# Substitutions in an antibody Fv against a Gemmiger 4Fe-4S dicluster protein

Our target comes from a 4Fe-4S dicluster domain-containing protein of Gemmiger: MLANAPAHAYRGQCTYCGHCKPCVANLDISMINKFYDLATMQPEVPATVQSHYELLEKTASACIDCHACESRCPFGVKIAERMKKTAELFGC

We start from this antibody Fv: VH: QITLKESGPTLVKPTQTLTLTCTFSGFSLDPSRMGLSWIRQPPGKALEWLASIHRRGNKFYNPSLKSRLTVTKDTSKNQVVLTMTNMDPVDTATYYCARIEDIYLDYWGQGTLVTVSS VL: DIQMTQSPSSLSTSVGDRVTITCRASQDIYNNLAWYQQKPGKAPKLLIYDATKLQSGVASRFSGSGSGTDFTFTISSLQPEDVATYFCQQHITFPWTFGQGTKLEIK

Here is the predicted structure of the unmutated complex.
């Protein structure tokens, strides 16, 4: 549902729409952002969130900082910065 | 002004480890969007991508060769080093290093021919 | 891995002729396609990226078109210095993969 929302209504917020594809490092950016958002609802990263995040084929640390995905984001998310923050949060 | 140059042995015996150095100038790997890749071309054949290393230190390898390849960088010397273990005559190729800007291989070195022979 | 298939494998034509080379990807790569020129004994030179965008310093007679899985590279009027092998490459995902090349010769 949120994938069709007007871009200005969600400026800077990931709606998990998938328009950022493709990623050369094969990151599932939408899924990574879901893990980040879920983890930051808590004072500490829950152990189950951590373990499921680590099962991703590619974790945020694989981001090559190319920013190509950001040109396709209708909501202006700073995806490369988000990937850096996610890697710091989860350790990978 | 942007240059890349491959250096290392031109003759390697089977089973030996190949070490190649890419020395570059006119750019650095510190800025966002920068990386460096190794590519080889066997005589008369298609180019084969081997590995890349990026500003954040993350590395990617061709899955078909993954256990044999290691890439490292020394940003203070403007160098990237490729190591390839257990060389075989089928690995005879010209080895190139190339700059990655964003997702594009925009500047290439002249290449160095490595022959693997007894 | 994404396979890149070029055709033809070789082409012989005359100066001034229009040259067309095709490249097909084994899956959708959107516009993530580059074209390279490689003259004998030299490194590849990037000509076109993102399927259609001309690299800085590249002659305007070179162009690219297509998206998805089918791509075309065109030289509008062949010049003697264009004798080379031409390769396509997908840049959508690692491992990056190249076509086997098209050798262009002048009759």
């Amino acid at each position: 549902m949120l994938a069709n929302a007007p871009a200005h209504a969600y400026r800077g917020q990931c709606t998990y729409c998938g328009h950022c594809k493709p990623c050369v490092a094969n990151l599932d950016i939408s899924m990574i952002n879901k893990f980040y958002d879920l983890a930051t609802m808590q004072p500490e990263v829950p152990a189950t969130v951590q373990s499921h995040y680590e099962l991703l084929e590619k974790t945020a640390s694989a981001c090559i900082d190319c920013h190509a995905c950001e040109s396709r984001c209708p909501f202006g998310v700073k995806i490369a910065e988000r990937m850096k923050k996610t890697a710091e949060l989860f350790g990978c | 002004q942007i240059t890349l140059k491959e250096s290392g042995p031109t003759l390697v015996k089977p089973t030996q480890t190949l070490t190649l150095t890419c020395t570059f100038s006119g750019f650095s790997l510190d800025p966002s969007r920068m990386g460096l890749s190794w590519i080889r071309q066997p005589p008369g054949k298609a180019l084969e991508w081997l590995a890349s290393i990026h500003r954040r230190g993350n590395k990617f390898y061709n899955p078909s060769l993954k256990s044999r390849l290691t890439v490292t960088k020394d940003t203070s010397k403007n160098q990237v080093v490729l190591t390839m273990t257990n060389m075989d005559p089928v690995d005879t190729a010209t080895y190139y290093c190339a700059r990655i800007e964003d997702i594009y291989l925009d500047y290439w070195g002249q290449g160095t021919l490595v022959t693997v022979s007894s | 891995d994404i396979q890149m298939t070029q055709s033809p494998s070789s082409l012989s034509t005359s100066v001034g002729d229009r040259v067309t080379i095709t490249c097909r990807a084994s899956q959708d790569i959107y516009n993530n396609l580059a074209w390279y020129q490689q003259k004998p004994g030299k490194a590849p030179k990037l000509l076109i990226y993102d399927a259609t965008k001309l690299q800085s310093g590249v002659a305007s007679r070179f162009s690219g078109s297509g998206s998805g899985t089918d791509f075309t590279f065109t030289i509008s009027s062949l010049q003697p210095e264009d004798v080379a092998t031409y390769f396509c490459q997908q840049h959508i995902t690692f491992p990056w993969t190249f076509g086997q090349g098209t050798k262009l010769e002048i009759k």

Numbering is sequential along each chain; antibody residues carry a VH or VL label, and unlabelled residues are the target's. The site centres on two target loops, Pro22 to Asn26 and Cys63 to His67, bordered by helical residues such as Ala62, Ala68 and Lys84. VL faces the first loop, and VH mainly faces the second. All the structures and binding effects we discuss are computed rather than measured. Each candidate is made from, and compared with, the best design so far, which we call the template.

1. We begin with VL Phe94Leu, which is predicted to bind far worse. In the template, this CDR-L3 phenylalanine lies against Val24, and their backbones share a hydrogen bond. Leucine is also hydrophobic but may fill the space less well than a broad ring. The candidate yields no reliable complex in which to check that idea.

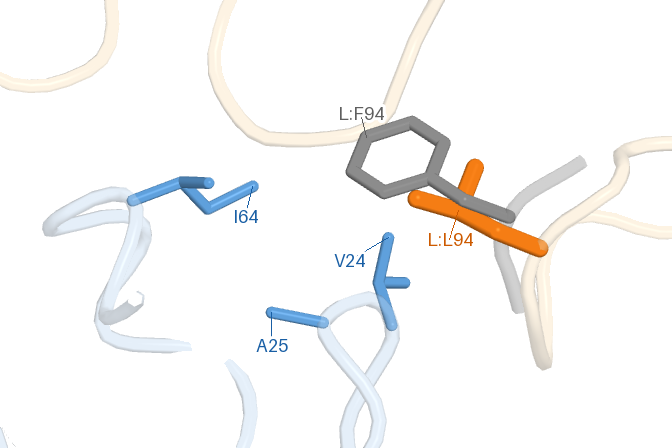
VL Phe94Leu near Val24, Ala25 and Ile64, with the old side chain gray, the new one orange and target residues blue. Dashes in these pictures mark polar contacts in a single prediction; the description keeps to bonds found in a majority of the models.

2. With VH Phe60Ile/VL Thr93Met, the modelled interaction gets weaker. VH Phe60, in CDR-H2, spans Ala25, Ala62 and Ile64, while VL Thr93, in CDR-L3, only grazes the first loop. Losing the ring is a plausible cause, but the new binding geometry is uncertain and we cannot separate the two substitutions.

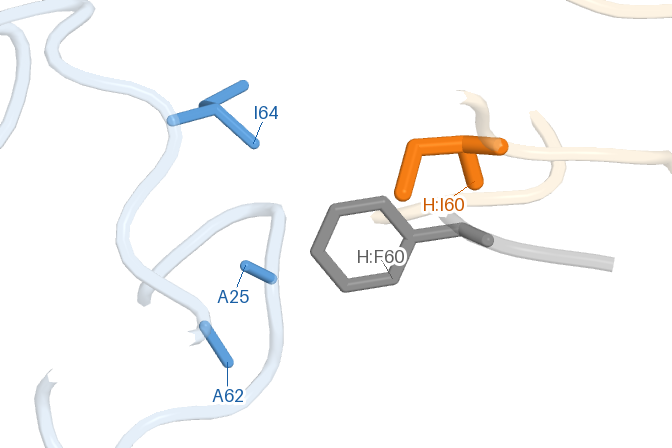
VH Phe60Ile beside Ala25, Ala62 and Ile64.

3. VL Thr93Ile is predicted to be beneficial and enters the template. Where threonine brushes Cys23, Val24 and Asn26, isoleucine settles against Asn26, probably helped by its larger nonpolar surface. Across the interface, VH Asp102 also comes into contact with Cys66.

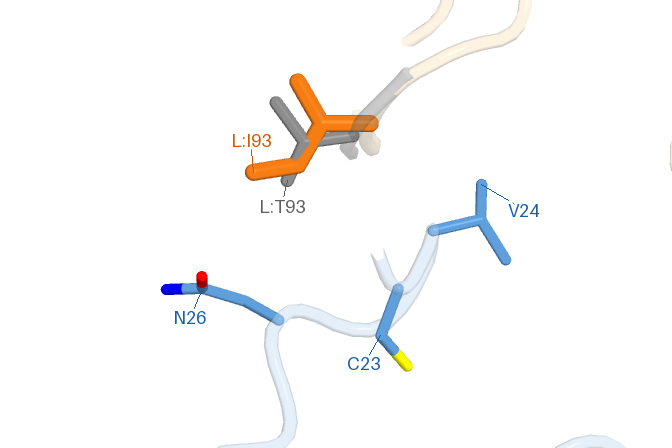
VL Thr93Ile with Cys23, Val24 and Asn26.

4. For VL Ile93Val/Trp96Met, predicted affinity is much lower. The template's two CDR-L3 residues rest on Asn26 and Val24, respectively. Both replacements are smaller and might loosen the fit on this loop, though the candidate cannot be placed on the target with confidence.

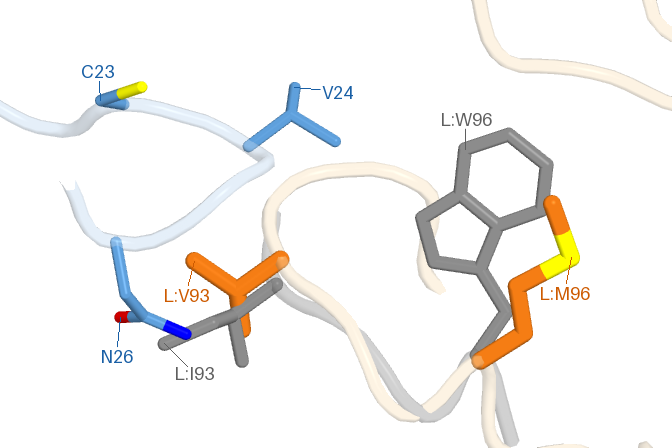
VL Ile93Val/Trp96Met near Cys23, Val24 and Asn26.

5. VH Asp102Arg, in CDR-H3, is a better predicted binder, and we carry it forward. Old and new side chains both lie against Cys66, and VH Arg33 actually loses its hydrogen bond to that residue's backbone. The contacts therefore do not explain the gain. Reversing the charge may suit a loop that bears the acidic Asp65.

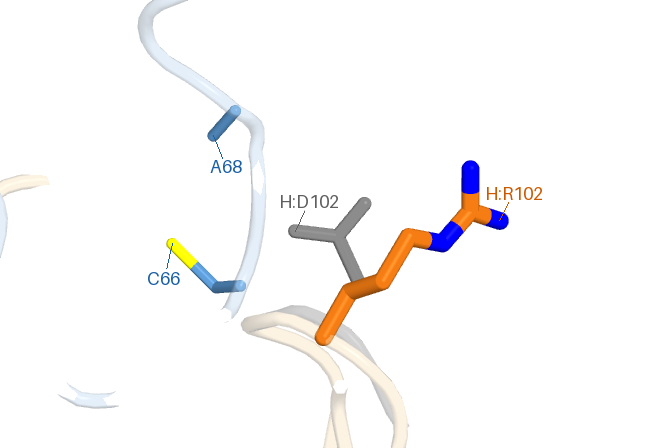
VH Asp102Arg next to Cys66 and Ala68.

6. VH Phe60Gly/VL Asn32His is predicted to be strongly deleterious. Glycine keeps none of the ring's contacts with Ala25, Ala62 and Ile64, while the CDR-L1 histidine trades a faint contact with Pro22 for one with Arg72. CDR-H1 also loses hydrogen bonds to Asp65 and packing against Cys66, so the pair appears to disturb more than its immediate surroundings.

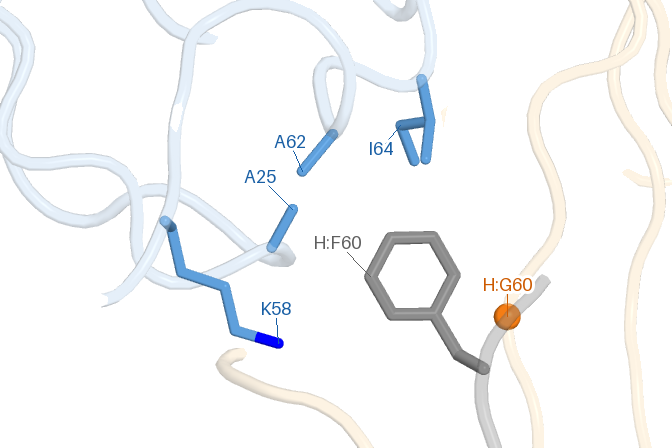
VH Phe60Gly among Ala25, Lys58, Ala62 and Ile64.

7. VH Phe60Val, on its own, is predicted to bind worse. Valine scarcely reaches Ile64 and leaves both alanines, and VH Asn58 loses its hydrogen bond to the Ala62 backbone. With the position isolated, we can infer that hydrophobic character is not enough: the side chain seems to need the reach to bridge both parts of the site.

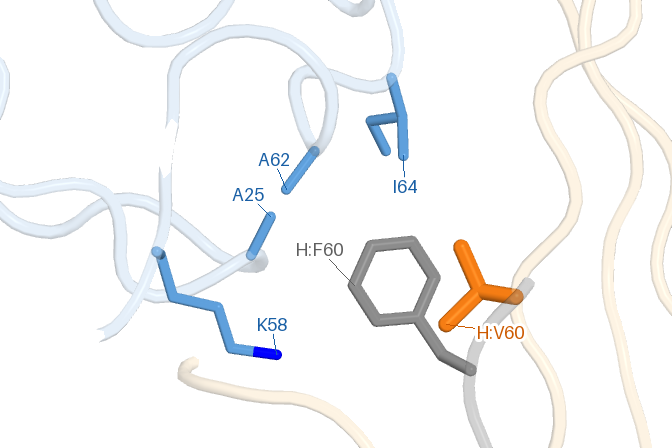
VH Phe60Val with Ala25, Lys58, Ala62 and Ile64.

8. VL Phe94Tyr gives a poorer predicted binder. Tyrosine preserves the packing and backbone hydrogen bond with Val24, so the local contacts offer no explanation. Farther away, CDR-H2 gains contacts with Ala62 and Cys63, but CDR-H1 loses hydrogen bonds to Asp65 and His67. Accommodating the added hydroxyl may subtly alter how the Fv sits.

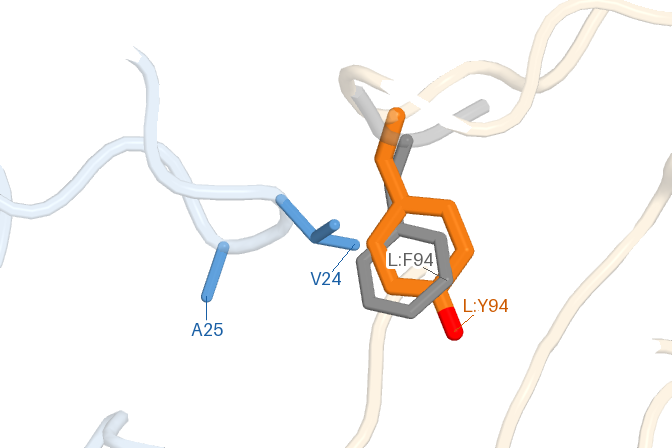
VL Phe94Tyr beside Val24 and Ala25.

9. With VH Arg55Ser/VL Tyr30Gln, the modelled interaction gets stronger, and both substitutions join the template. The serine gives up a CDR-H2 salt bridge to Asp65. In CDR-L1, glutamine rests against Pro22, where tyrosine makes no lasting contact. Either change could be responsible, but that salt bridge is evidently dispensable in this combination.

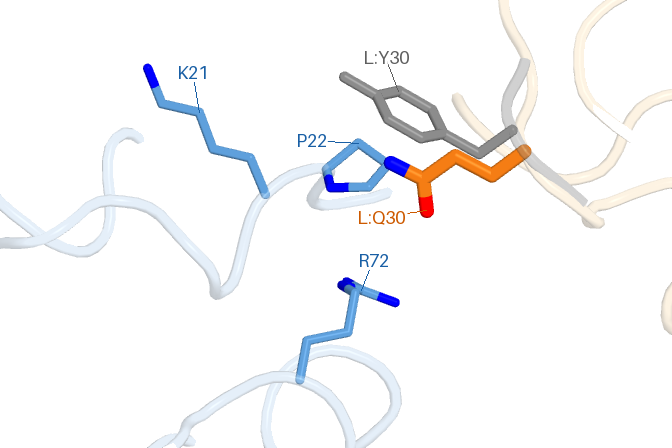
VL Tyr30Gln near Lys21, Pro22 and Arg72.

10. VL Gln30Asp is predicted to be roughly neutral, so the template keeps glutamine. The shorter aspartate loses the Pro22 contact. That suggests the contact contributes little, and it cautions us against crediting it for the previous result.

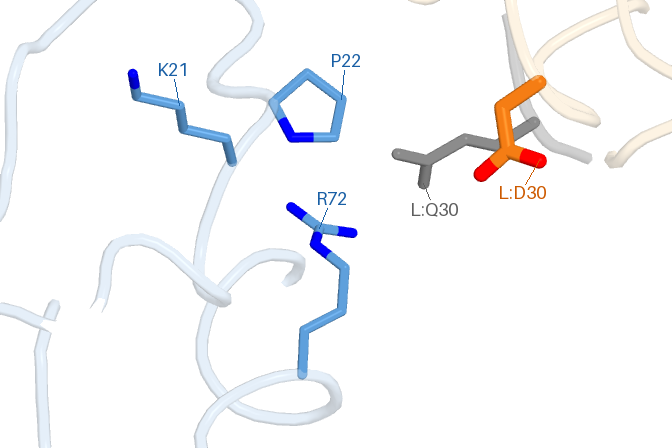
VL Gln30Asp with Lys21, Pro22 and Arg72.

11. VH Arg56Lys leaves predicted affinity about the same, and arginine stays. This CDR-H2 arginine forms a salt bridge with Asp65 but also lies against the positively charged Lys84. Lysine engages neither, so lost attraction and relieved repulsion may cancel. Elsewhere, a hydrogen bond to Ser61 disappears, while one to Cys66 and a contact with Ala25 appear.

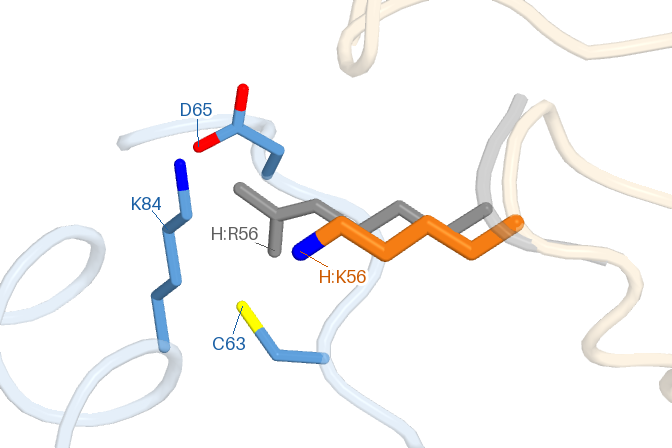
VH Arg56Lys among Cys63, Asp65 and Lys84.

12. Predicted affinity is higher for VH Pro31Thr/Ile103Leu, which becomes the template. Neither residue at VH position 31, in CDR-H1, holds a contact with the target. In CDR-H3, leucine retains Val24 and Cys66 and adds Ala68, while VH Arg102 eases away from Cys66. Leucine's shape may fit this patch better, although removing the proline could also help indirectly.

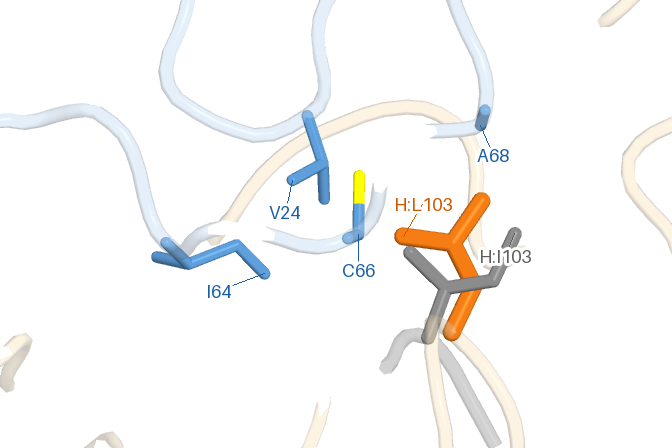
VH Ile103Leu with Val24, Ile64, Cys66 and Ala68.

13. VH Arg102Ser/VL Ile93Pro is predicted to be deleterious. Serine gains a hydrogen bond to the Cys66 backbone, but proline leaves Asn26 and merely skims Val24. Despite new packing on Ile64 and Val24 elsewhere, VH Asn58 loses hydrogen bonds to Ala62 and Cys63, and VH Arg33 comes off Cys66. The losses presumably outweigh the gains, though we cannot assign them to one substitution.

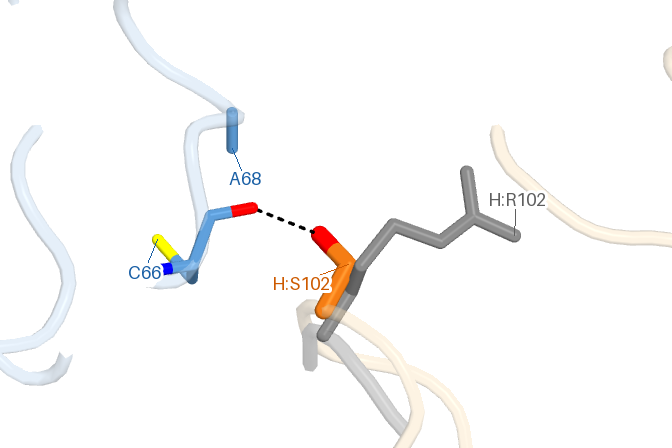
VH Arg102Ser beside Cys66 and Ala68.

14. With VH Leu103Thr, the modelled interaction weakens. Threonine still meets Val24 and Cys66 but falls short of Ala68. VH Arg102 moves against Cys66 and Ala68, apparently without making up the difference. This points to a preference for a larger, nonpolar side chain at VH position 103.

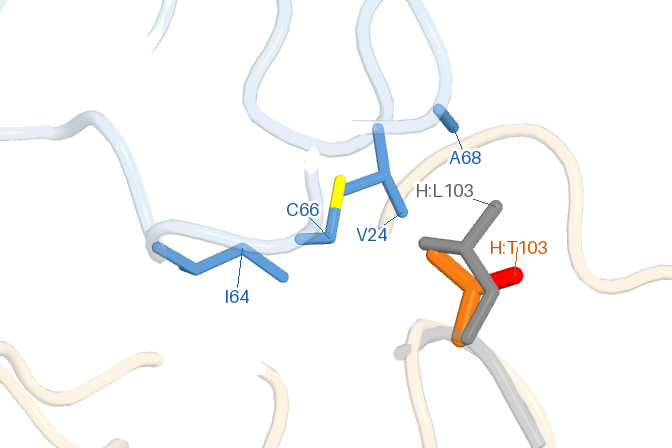
VH Leu103Thr among Val24, Ile64, Cys66 and Ala68.

15. VL Ile93Met/Trp96Phe is a far poorer predicted binder. Methionine exchanges the Asn26 contact for glancing ones with Pro22 and Val24, and phenylalanine loses tryptophan's hold on Val24. The Fv shifts on the target: CDR-H2 picks up contacts with Cys63 and Ile64, but VH Ser32 and VH Arg56 lose their bonds to Asp65. Together, the original CDR-L3 residues may help position VH as well.

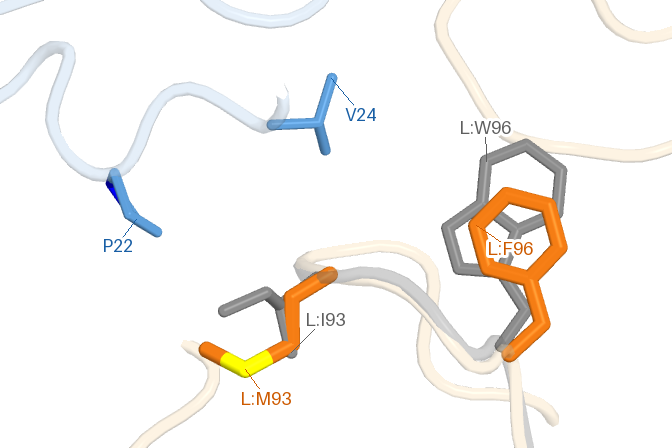
VL Ile93Met/Trp96Phe near Pro22 and Val24, with the old binder superimposed on the new pose.

The best design overall is candidate 12, which is predicted to bind far better than the start and has a confidently modelled interface. It carries VH Pro31Thr/Arg55Ser/Asp102Arg/Ile103Leu and VL Tyr30Gln/Thr93Ile.

Here is its sequence: VH: QITLKESGPTLVKPTQTLTLTCTFSGFSLDTSRMGLSWIRQPPGKALEWLASIHSRGNKFYNPSLKSRLTVTKDTSKNQVVLTMTNMDPVDTATYYCARIERLYLDYWGQGTLVTVSS VL: DIQMTQSPSSLSTSVGDRVTITCRASQDIQNNLAWYQQKPGKAPKLLIYDATKLQSGVASRFSGSGSGTDFTFTISSLQPEDVATYFCQQHIIFPWTFGQGTKLEIK

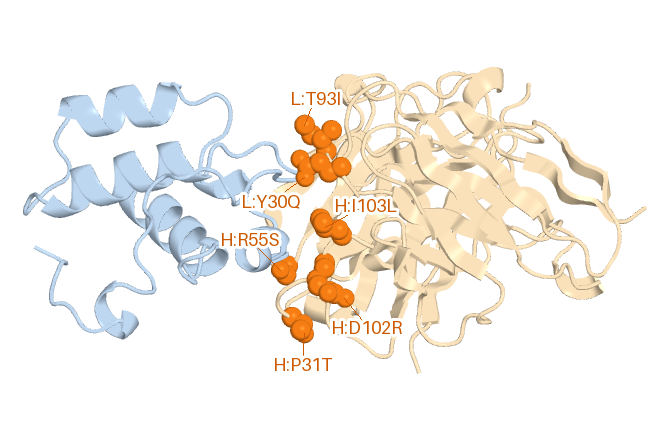
The whole final complex, with the target pale blue, the binder pale orange and side chains that differ from the start as orange spheres.

So what does this target want from a binder? The predictions favor a close hydrophobic fit around Val24 and Ile64. That means phenylalanine at VH 60 and VL 94, and a sizeable nonpolar residue at VH 103, such as leucine reaching Ala68. They also favor isoleucine at VL 93, against Asn26, and arginine over aspartate at VH 102. VL Trp96 looks worth keeping on Val24, although it is only ever changed alongside VL 93.

Around this core, VH Ser32 and the VH Arg33 backbone hydrogen-bond to Asp65, and VH Asn58 bonds to the backbone from Ser61 to Cys63. These antibody residues are never substituted, but several poorer predicted binders lose some of their bonds. There appears to be more freedom at VL 30, VH 55 and VH 56. The predictions argue against smaller side chains in place of the core aromatic rings, an added hydroxyl at VL 94, and a short polar residue at VH 103.